# Fitting a helical minibinder to a putative aldolase

The target is a putative 4-hydroxy-4-methyl-2-oxoglutarate aldolase: MSTVDLAAHPVATGVSRERLARLDTAALSDALDSLGIAGVLPGLAARVPGAVAFGPAYTVRYRPVADRAGFRNAANYLDEVPAGAVVVIDNGGSLTCTNWGSLLTAVARSRGLAGTVLHGSARDLAEVRELGYPLHSTGVTMVSGKNRVELDRVQVELEIGGTAVAPGDLIFADDNGVLCVPAARLAEVVDRAERVDATERRIRAAVEAGSRLDEARAAYRYDRPWEGLGAGAGAGTGAGTGTGAASGSEGVDGVR

The starting design was a minibinder of 63 residues: MRSRRETERDRRELRRLARRGLKSPTVDWLALWGIGVIAERNPDLLEEAAERARAILAKARRR

Predicted complex (target, then binder):
């Protein structure tokens, strides 16, 4: 391998793991909004505080059992998941049984999976947290999925909270929640997210140095950070005055 | 550091990812991503991981 090619190998368009590791869901969400891309997987709470997971989606869909007579190996798909993937499980957001616990966590960790995102419920959270395995889920319950749900398909497109998740899409999860970035748009989204992140750092530095928030935001084009940084501006200058009140107003345009 | 048993498991996964990537009619980025993750977690396997990733890319370029 030429030096570090694996670390730099493109996810679709040349985005390295190192670049993704410097981002968070807030920056990525703002980027997705500015590009009109639906990427939020709502209602999935972080179960391991501080844990960050990102990687290509390996998708798993469950369905209620149609017949209780048969045994099914509901989680044997885990043997086939590539190292570094994020397992994305759709069990309809169920709060009544679990699809993930300590055994699957131990297996996933030993296989080098990046984390698990579960539209459904998990159990054994104390052990999951001790192992430090990133897990996001709709809920928690002690009730086993055995004889209640069965594996339907793997590596199919899912719809979670109105967001499509295709096999291979980039999943990013942290304490704020879970995002899905379409593989085909990943480079564009990451480029945009890096600009958002850089602008917020500069505004924060200016405010910490004594600038007013409204002046710092105007100086660094808070509403459209991808159009350039600092041209004709310094800390607290009037460039772009009146355009810095973007948060929460008029949706995506407020970021621009 | 990874133990002897853990390294054995990682090596098996590298072989599996390489086979998956070589069978793919297009560049299998999931396989390449996984090879990269293993190389990062187990430096003892870095050279083998590099060789296998290069083989996948070389096959894809012939198409």
């Amino acid at each position: 391998m030429s030096t570090v090619d694996l670390a730099a190998h493109p996810v679709a368009t040349g985005v390295s793991r190192e670049r993704l590791a410097r981002l968070d869901t807030a920056a990525l969400s703002d980027a997705l909004d500015s590009l009109g891309i639906a990427g939020v997987l709502p209602g999935l709470a972080a179960r391991v505080p501080g844990a960050v997971a990102f990687g290509p989606a390996y998708t798993v869909r469950y369905r209620p059992v149609a017949d209780r007579a048969g045994f099914r190996n509901a989680a044997n798909y885990l043997d086939e998941v590539p190292a570094g993937a994020v397992v994305v499980i759709d069990n309809g957001g169920s709060l009544t049984c679990t699809n993930w616990g300590s055994l699957l966590t131990a297996v996933a960790r030993s296989r080098g999976l990046a984390g698990t995102v579960l539209h459904g419920s998990a159990r054994d959270l104390a052990e999951v947290r001790e192992l430090g395995y990133p897990l996001h889920s709709t809920g928690v319950t002690m009730v086993s999925g055995k004889n209640r749900v069965e594996l339907d398909r793997v590596q199919v497109e899912l719809e979670i909270g109105g967001t499509a998740v295709a096999p291979g899409d980039l999943i990013f999860a942290d304490d704020n929640g879970v995002l899905c970035v379409p593989a085909a748009r990943l480079a564009e989204v990451v480029d945009r997210a890096e600009r958002v992140d850089a602008t917020e750092r500069r505004i924060r530095a200016a405010v910490e140095a004594g600038s007013r928030l409204d002046e710092a935001r105007a100086a660094y084009r808070y509403d459209r950070p991808w159009e350039g940084l600092g041209a004709g501006a310094g800390a607290g200058t009037g460039a772009g005055t009146g355009t810095g009140a973007a948060s929460g107003s008029e949706g995506v345009d407020g970021v621009r | 550091m990874r133990s002897r048993r853990e390294t054995e498991r990682d090596r098996r996964e590298l072989r599996r990812l390489a086979r998956r990537g070589l069978k793919s009619p297009t560049v299998d980025w999931l396989a390449l991503w996984g090879i990269g993750v293993i190389a990062e977690r187990n430096p003892d396997l870095l050279e083998e991981a590099a060789e296998r990733a290069r083989a996948i890319l070389a096959k894809a370029r012939r198409r």

All the structures and outcomes below come from computational prediction, and none was measured in an assay.

The binder began with two of its three helices against the target. On helix 2, W33 lay among target R17, L20, F54, G55, P56 and G84, and made a hydrogen bond to the G84 backbone. Binder W29 and L30 also met target P56, while binder E40 formed a salt bridge with target R17. Helix 1 ran along the stretch of target from E80 to A83, with binder E13 and R16 making salt bridges to target R111 and E80, respectively.

Each variant was built from the best design so far, the incumbent, and compared with it. Mutations always refer to the binder.

## Helices 2 and 3, and the loop leading in

Computationally, the variant carrying R41→M in helix 2 and L57→R in helix 3 bound comparably to the starting design. R41 had only skimmed the target loop region from R109 to G112, and methionine settled against G112. Position 57 had no lasting contact as either leucine or arginine. The binder shifted on the target, with its V37 reaching target R17 and its E13 losing some contact with target A83. Neither mutation was kept.

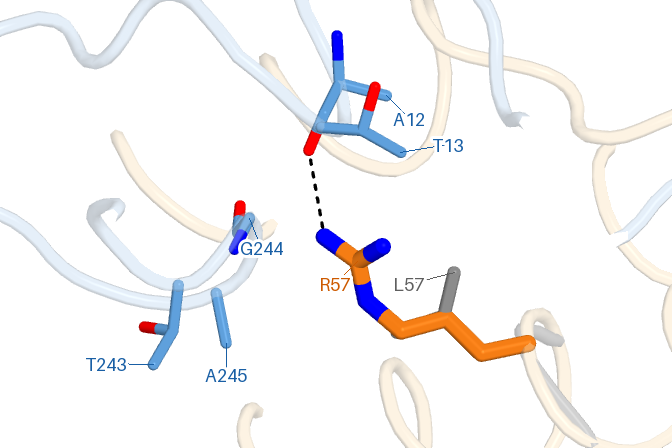
L57→R near target A12 and T13, with the old binder laid onto the new pose; in the close-ups, the old side chain is gray, the new one orange and the target's residues blue. Here and below, any dashes link polar atoms that lie close in one sampled model; the discussion ignores those that don't recur across predictions.

L30→Q in helix 2, set against the incumbent, gave the predicted advantage to the variant. Leucine had rested on target P56. Glutamine kept that contact and extended to target G168, while binder V37 picked up target R17. Glycine leaves its backbone exposed, so a longer side chain with a polar tip may suit this spot better than a branched hydrocarbon, although no hydrogen bond from Q30 was seen. Q30 was carried forward.

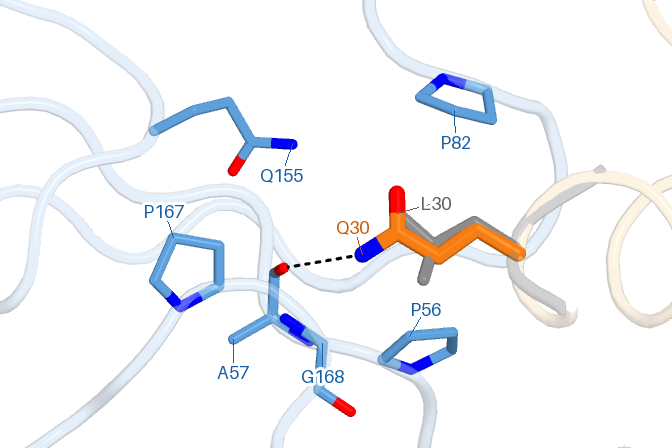
L30→Q beside target P56, P82 and G168.

The binder was next changed by V27→F and D28→L, where the loop enters helix 2, and predicted binding was enhanced. Neither original residue had held on to the target. Phenylalanine now lay against target P82, leucine grazed target L6 and H9, and binder L32 gained target V11. Aromatic rings often sit well on proline, and replacing aspartate removed a charge near a largely nonpolar surface. Either could have helped, but this variant could not separate them. Both joined the incumbent.

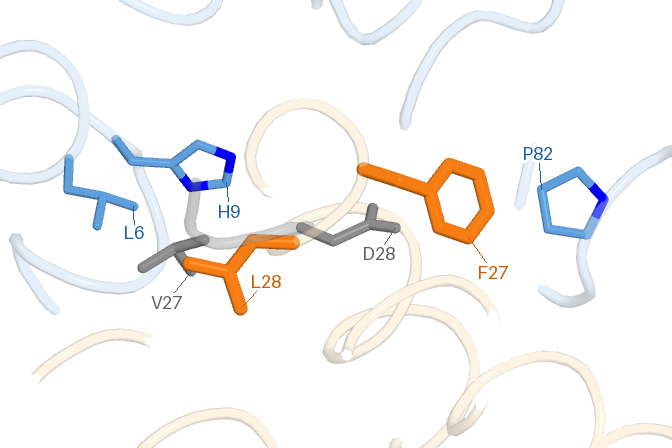
V27→F and D28→L with target L6, H9 and P82, the old binder laid onto the new pose.

With I38→V in helix 2 and L57→T in helix 3, modelled affinity worsened. Isoleucine had nestled against target A83, which the shorter valine scarcely reached. Position 57 traded a faint contact with target V11 for a firmer one with target L6, and binder R41 lost a hydrogen bond to the backbone of target R109. Both mutations trimmed nonpolar bulk, a plausible cost, though neither can be blamed alone. The incumbent stayed.

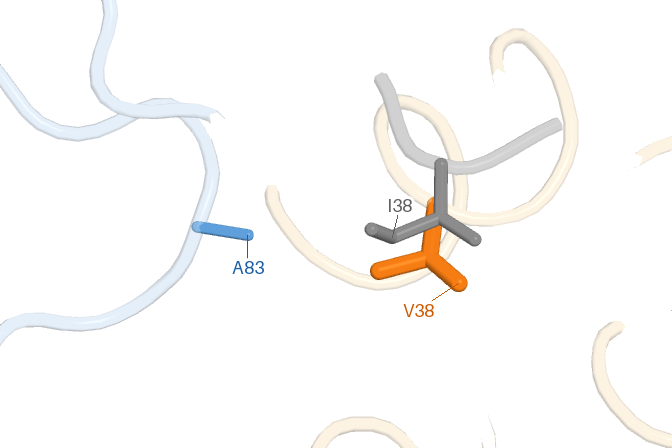
I38→V next to target A83.

The model suggested that L57→R, this time by itself, left affinity far lower than before. Leucine had merely brushed target V11, and arginine found no stable partner. So small a change in contacts does not explain so large a drop. The same mutation had been part of a tie earlier, but with a companion mutation and on a different incumbent, so its effect may depend on its surroundings. L57 was retained.

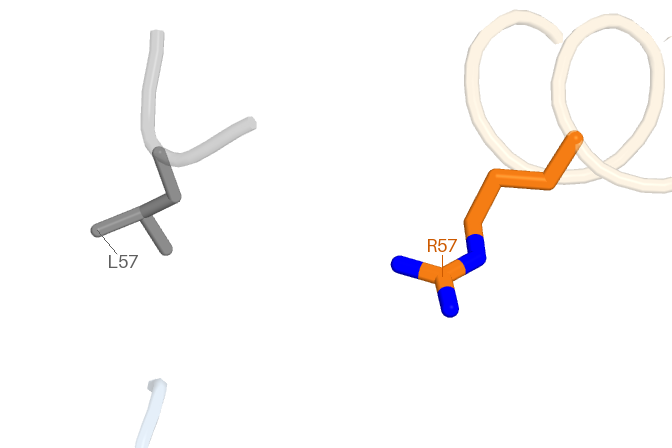
L57→R with the old binder laid onto the new pose and no target residue close enough to be drawn.

Computationally, the reversal Q30→L bound far less favorably than the incumbent. Leucine still met target P56 but touched target P82 in place of G168, and the whole binder shifted. Its R20 gained a salt bridge to target E80, while its R16 lost a hydrogen bond to that residue's backbone. Contacts from binder E13 to target A83 and binder W29 to target P10 also went. Glutamine had now been preferred in two backgrounds, perhaps because spanning target P56 and G168 helps seat helix 2. Q30 stayed.

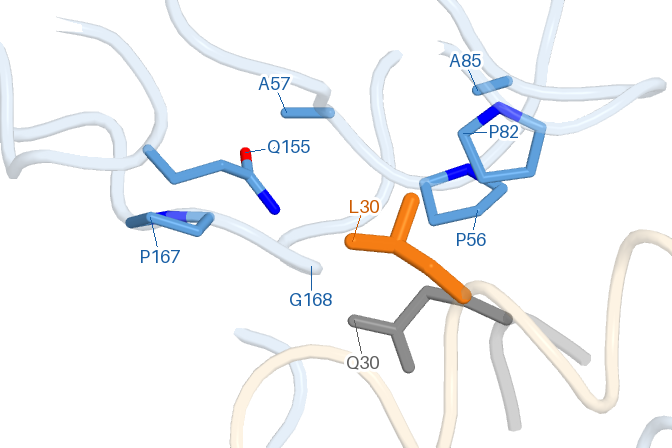
Q30→L among target P56, P82, P167 and G168.

For T26→G, in the loop before helix 2, the predicted binding comparison went to the variant. Neither threonine nor glycine made a persistent contact, and the differences lay elsewhere. Binder W29 exchanged target P10 for T13, binder L57 came to rest on target H9, and binder L32 let go of target V11. Glycine permits backbone angles that threonine resists, so the loop may have let helix 2 settle differently. G26 was carried forward.

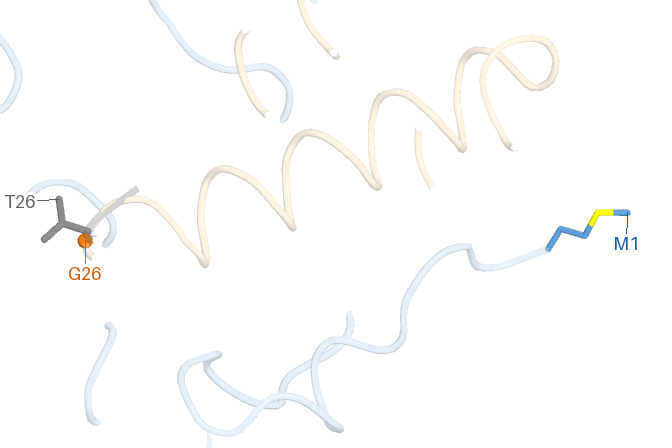
T26→G with target M1.

When L57→R was applied to this new incumbent, the modelled result was impaired binding. Leucine had been lying on target H9, whereas arginine only grazed target V11. The binder moved, bringing its L28 onto target L6 and its W29 onto target H9, with a backbone hydrogen bond. Meanwhile binder W29 lost target T13 and binder R41 lost target G112. Arginine had not found a firm contact in any background, suggesting that this edge of the site offers it little. Leucine remained.

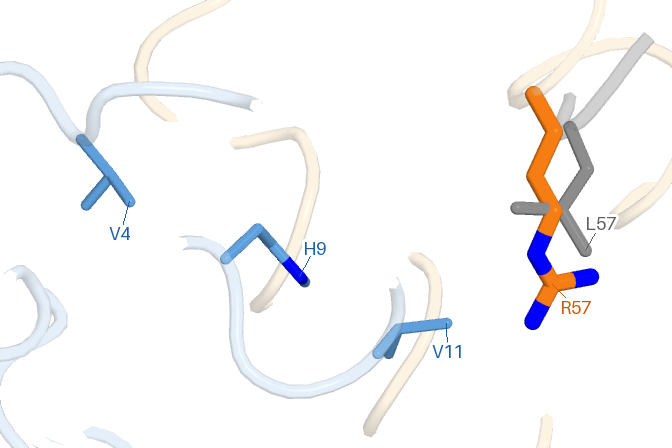
L57→R near target V4, H9 and V11.

## The tryptophans, their neighbors and helix 1

With W33→D in the middle of helix 2, predicted affinity worsened sharply. Tryptophan had filled the space among target R17, L20, F54, G55, P56 and G84 and hydrogen-bonded to the G84 backbone. The aspartate variant could not be placed reliably on the target, so its contacts are unknown. A small, charged side chain would be expected to leave this mostly nonpolar space unfilled, and to be costly to bury even with target R17 nearby. W33 was kept.

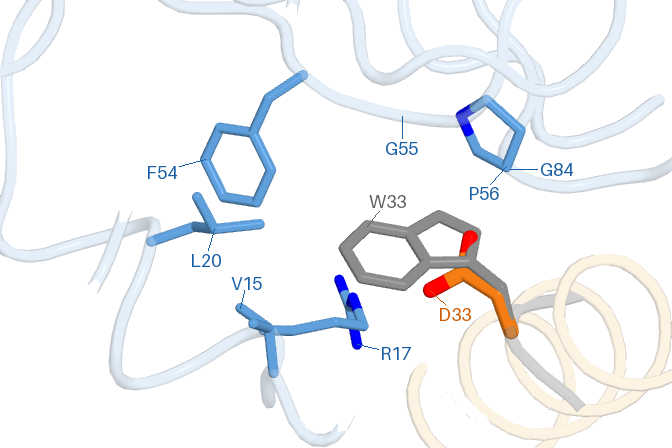
W33→D, with the variant laid onto the earlier design's pose, among target R17, L20, F54, G55, P56 and G84.

The model suggested that R9→S in helix 1 left affinity where it was. Arginine had leaned on target S110 and made a hydrogen bond to its backbone. Serine no longer reached it, and binder R41 also lost target G112. A hydrogen bond at the rim of an interface competes with water, which may be why this one seemed dispensable. The incumbent was unchanged.

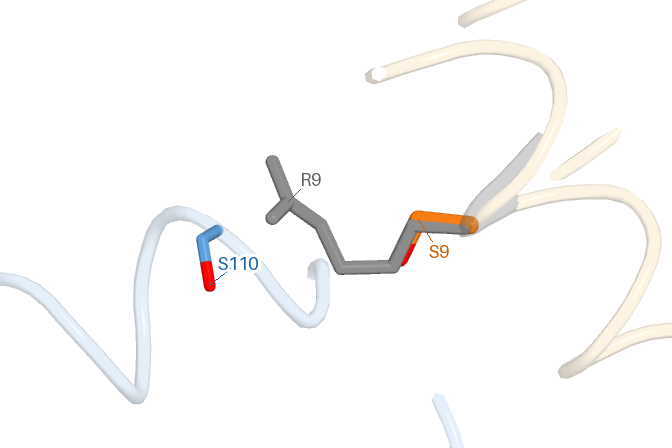
R9→S beside target S110.

Computationally, the binder carrying W29→F and G36→A, both in helix 2, bound about as well as the incumbent. W29 had touched target T13, P56 and L186 and hydrogen-bonded to the backbone of target G168. Phenylalanine kept T13 and P56, but lost L186 and had no ring NH to donate. Alanine brushed target R17, where glycine had made no regular contact. Binder W33 gained target L170, and binder R41 lost target G112. The smaller ring may have been enough, or helix-friendly alanine may have offset a loss. Neither mutation was adopted.

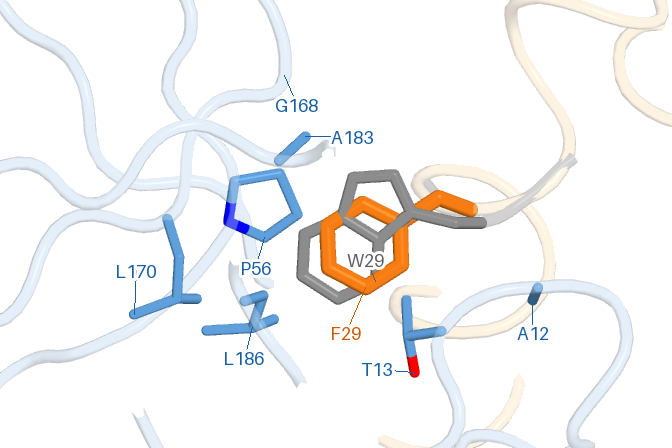
W29→F with target T13, P56, G168 and L186.

S24→D in the loop and A50→E in helix 3, compared with the incumbent, gave the variant the edge in predicted binding. Position 24 stayed clear of the target. Alanine 50 had been just within reach of target T3 and V4, and glutamate only skimmed V4. Elsewhere, binder L28, L32 and L57 gained target A12, A7 and L6, respectively, while binder E13 lost some contact with target A83 and binder R41 lost target G112. Neither new acid formed a salt bridge with the target, so the benefit was probably indirect, perhaps through closer seating of those leucines. Both were carried forward as a pair.

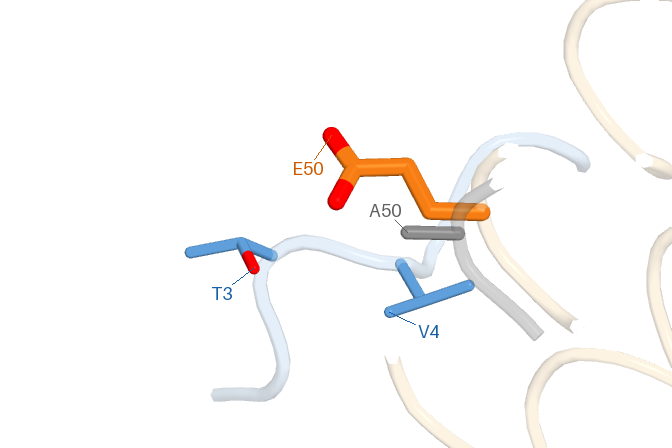
A50→E near target T3 and V4.

The binder was then changed by F27→L in the loop, and predicted binding was heavily impaired. Phenylalanine had covered target P82, but leucine, like the original valine, made no lasting contact. Binder L28 and L32 also came away from target A12 and A7. Helix 1 gained contacts, from E13 to target A83 and from R20 to target E80, including a salt bridge, without making up the difference. This single mutation suggested that the ring's shape and reach matter beyond simple hydrophobicity. F27 stayed.

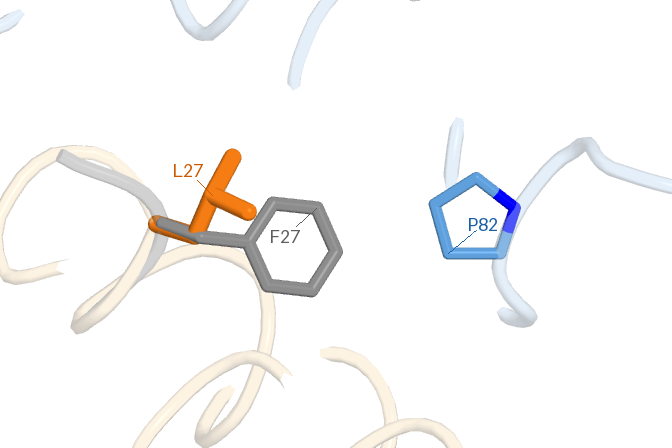
F27→L next to target P82.

With R9→E, modelled affinity was maintained. In this incumbent, arginine only grazed target S110, and glutamate did the same. Binder R16 drew closer to target E80, and binder L46 met target T3. That the charge could be reversed with so little effect suggested an exposed position with no important electrostatic partner. The mutation was not taken up.

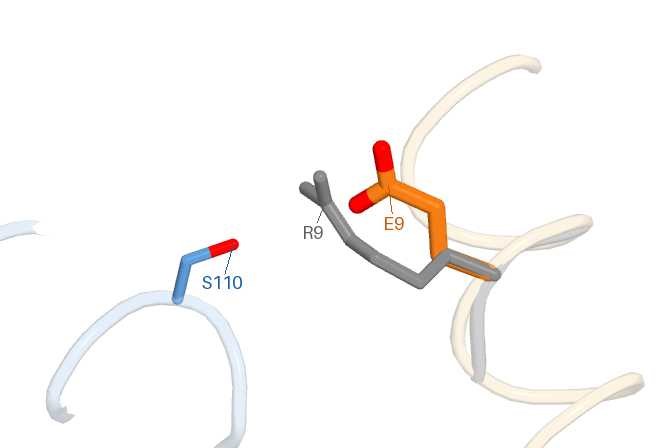
R9→E beside target S110.

The model suggested that R9→L also left affinity about the same. The faint contact with target S110 disappeared, and nothing replaced it. Small polar, acidic and nonpolar residues had now each matched arginine, implying that position 9 contributes little to the interface. The incumbent kept R9.

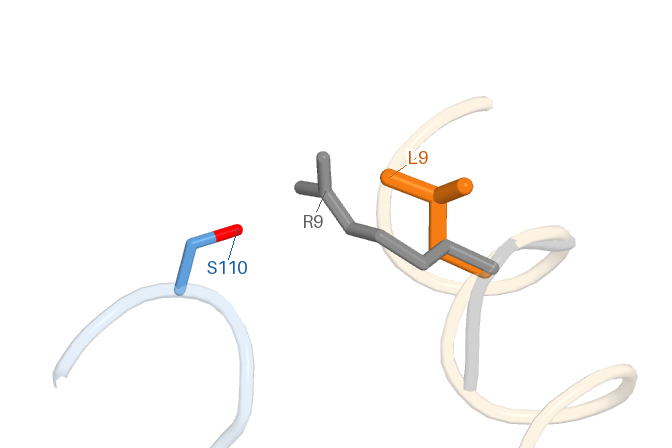
R9→L beside target S110.

## Helix 2 along target A83

Computationally, the variant with G34→Q in helix 2 and R54→K in helix 3 bound far less favorably than the incumbent. G34 had sat just within reach of target A83, and R54 had brushed target L6. The variant had no dependable placement from which to read new contacts. Glutamine may have crowded a gap that glycine left clear, and it was the more drastic change chemically, but the two mutations were never tested apart. Both were discarded.

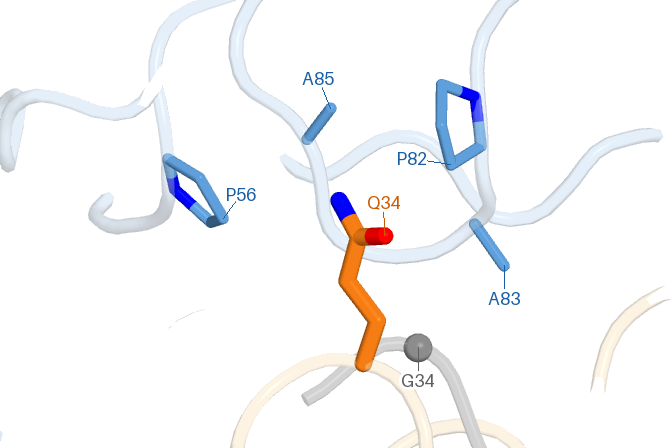
G34→Q near target P56, P82, A83 and A85.

For I38→Y in helix 2, the predicted advantage went to the incumbent. Tyrosine kept isoleucine's contact with target A83 and added a hydrogen bond to its backbone. Binder V37 also reached A83, and binder R9 hydrogen-bonded to target S110. However, binder E13 and R16 lost their hydrogen bonds to the backbones of target A83 and E80, even as R16 moved away from the like charge of target R111. The bulkier ring may have won its hydrogen bond at the expense of helix 1. I38 remained.

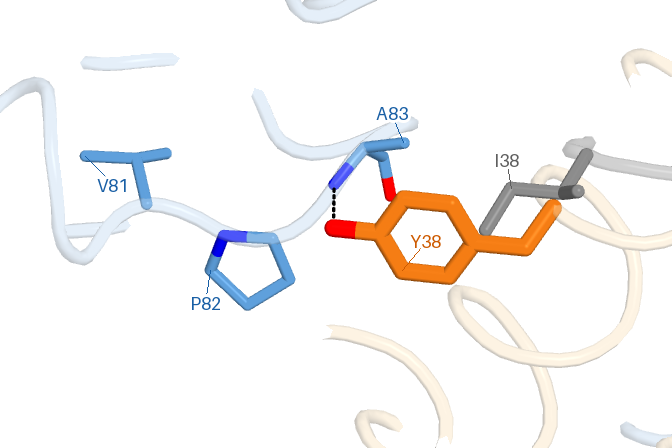
I38→Y with target V81, P82 and A83.

## What the target asks of a binder

The best design overall carried S24→D, T26→G, V27→F, D28→L, L30→Q and A50→E: MRSRRETERDRRELRRLARRGLKDPGFLWQALWGIGVIAERNPDLLEEAEERARAILAKARRR

It was predicted to bind far better than the starting design, with a confidently modelled interface.

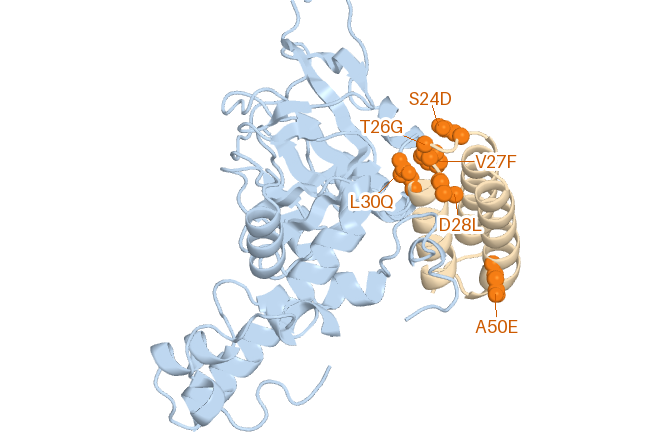
The final complex, with the target pale blue, the binder pale orange and the side chains that differ from the start as orange spheres.

The predictions favor an interface centered on helix 2 and the loop before it. Binder W33 fills the site around target L20, F54, P56 and G84. Position 27 wants an aromatic ring on target P82, and position 30 prefers glutamine to leucine across target P56 and G168. An aromatic at binder 29 covers target T13 and P56, and phenylalanine was tolerated there alongside G36→A.

Around that center, the favored design places L28, L32 and L57 along the target's N-terminal stretch from L6 to A12, and a medium-sized nonpolar I38 on target A83. Binder E13, R16 and E40 pair with target R111, E80 and R17, though none of the three was mutated. G26 and the D24/E50 pair appeared to help indirectly, while position 9 accepted every replacement tried.

The predictions argue against aspartate at binder position 33, leucine at 27 or 30, tyrosine at 38 and arginine at 57. With less certainty, they also caution against enlarging G34 or shortening I38. An added hydrogen bond or salt bridge was no guarantee of better predicted binding when contacts elsewhere were lost along the way.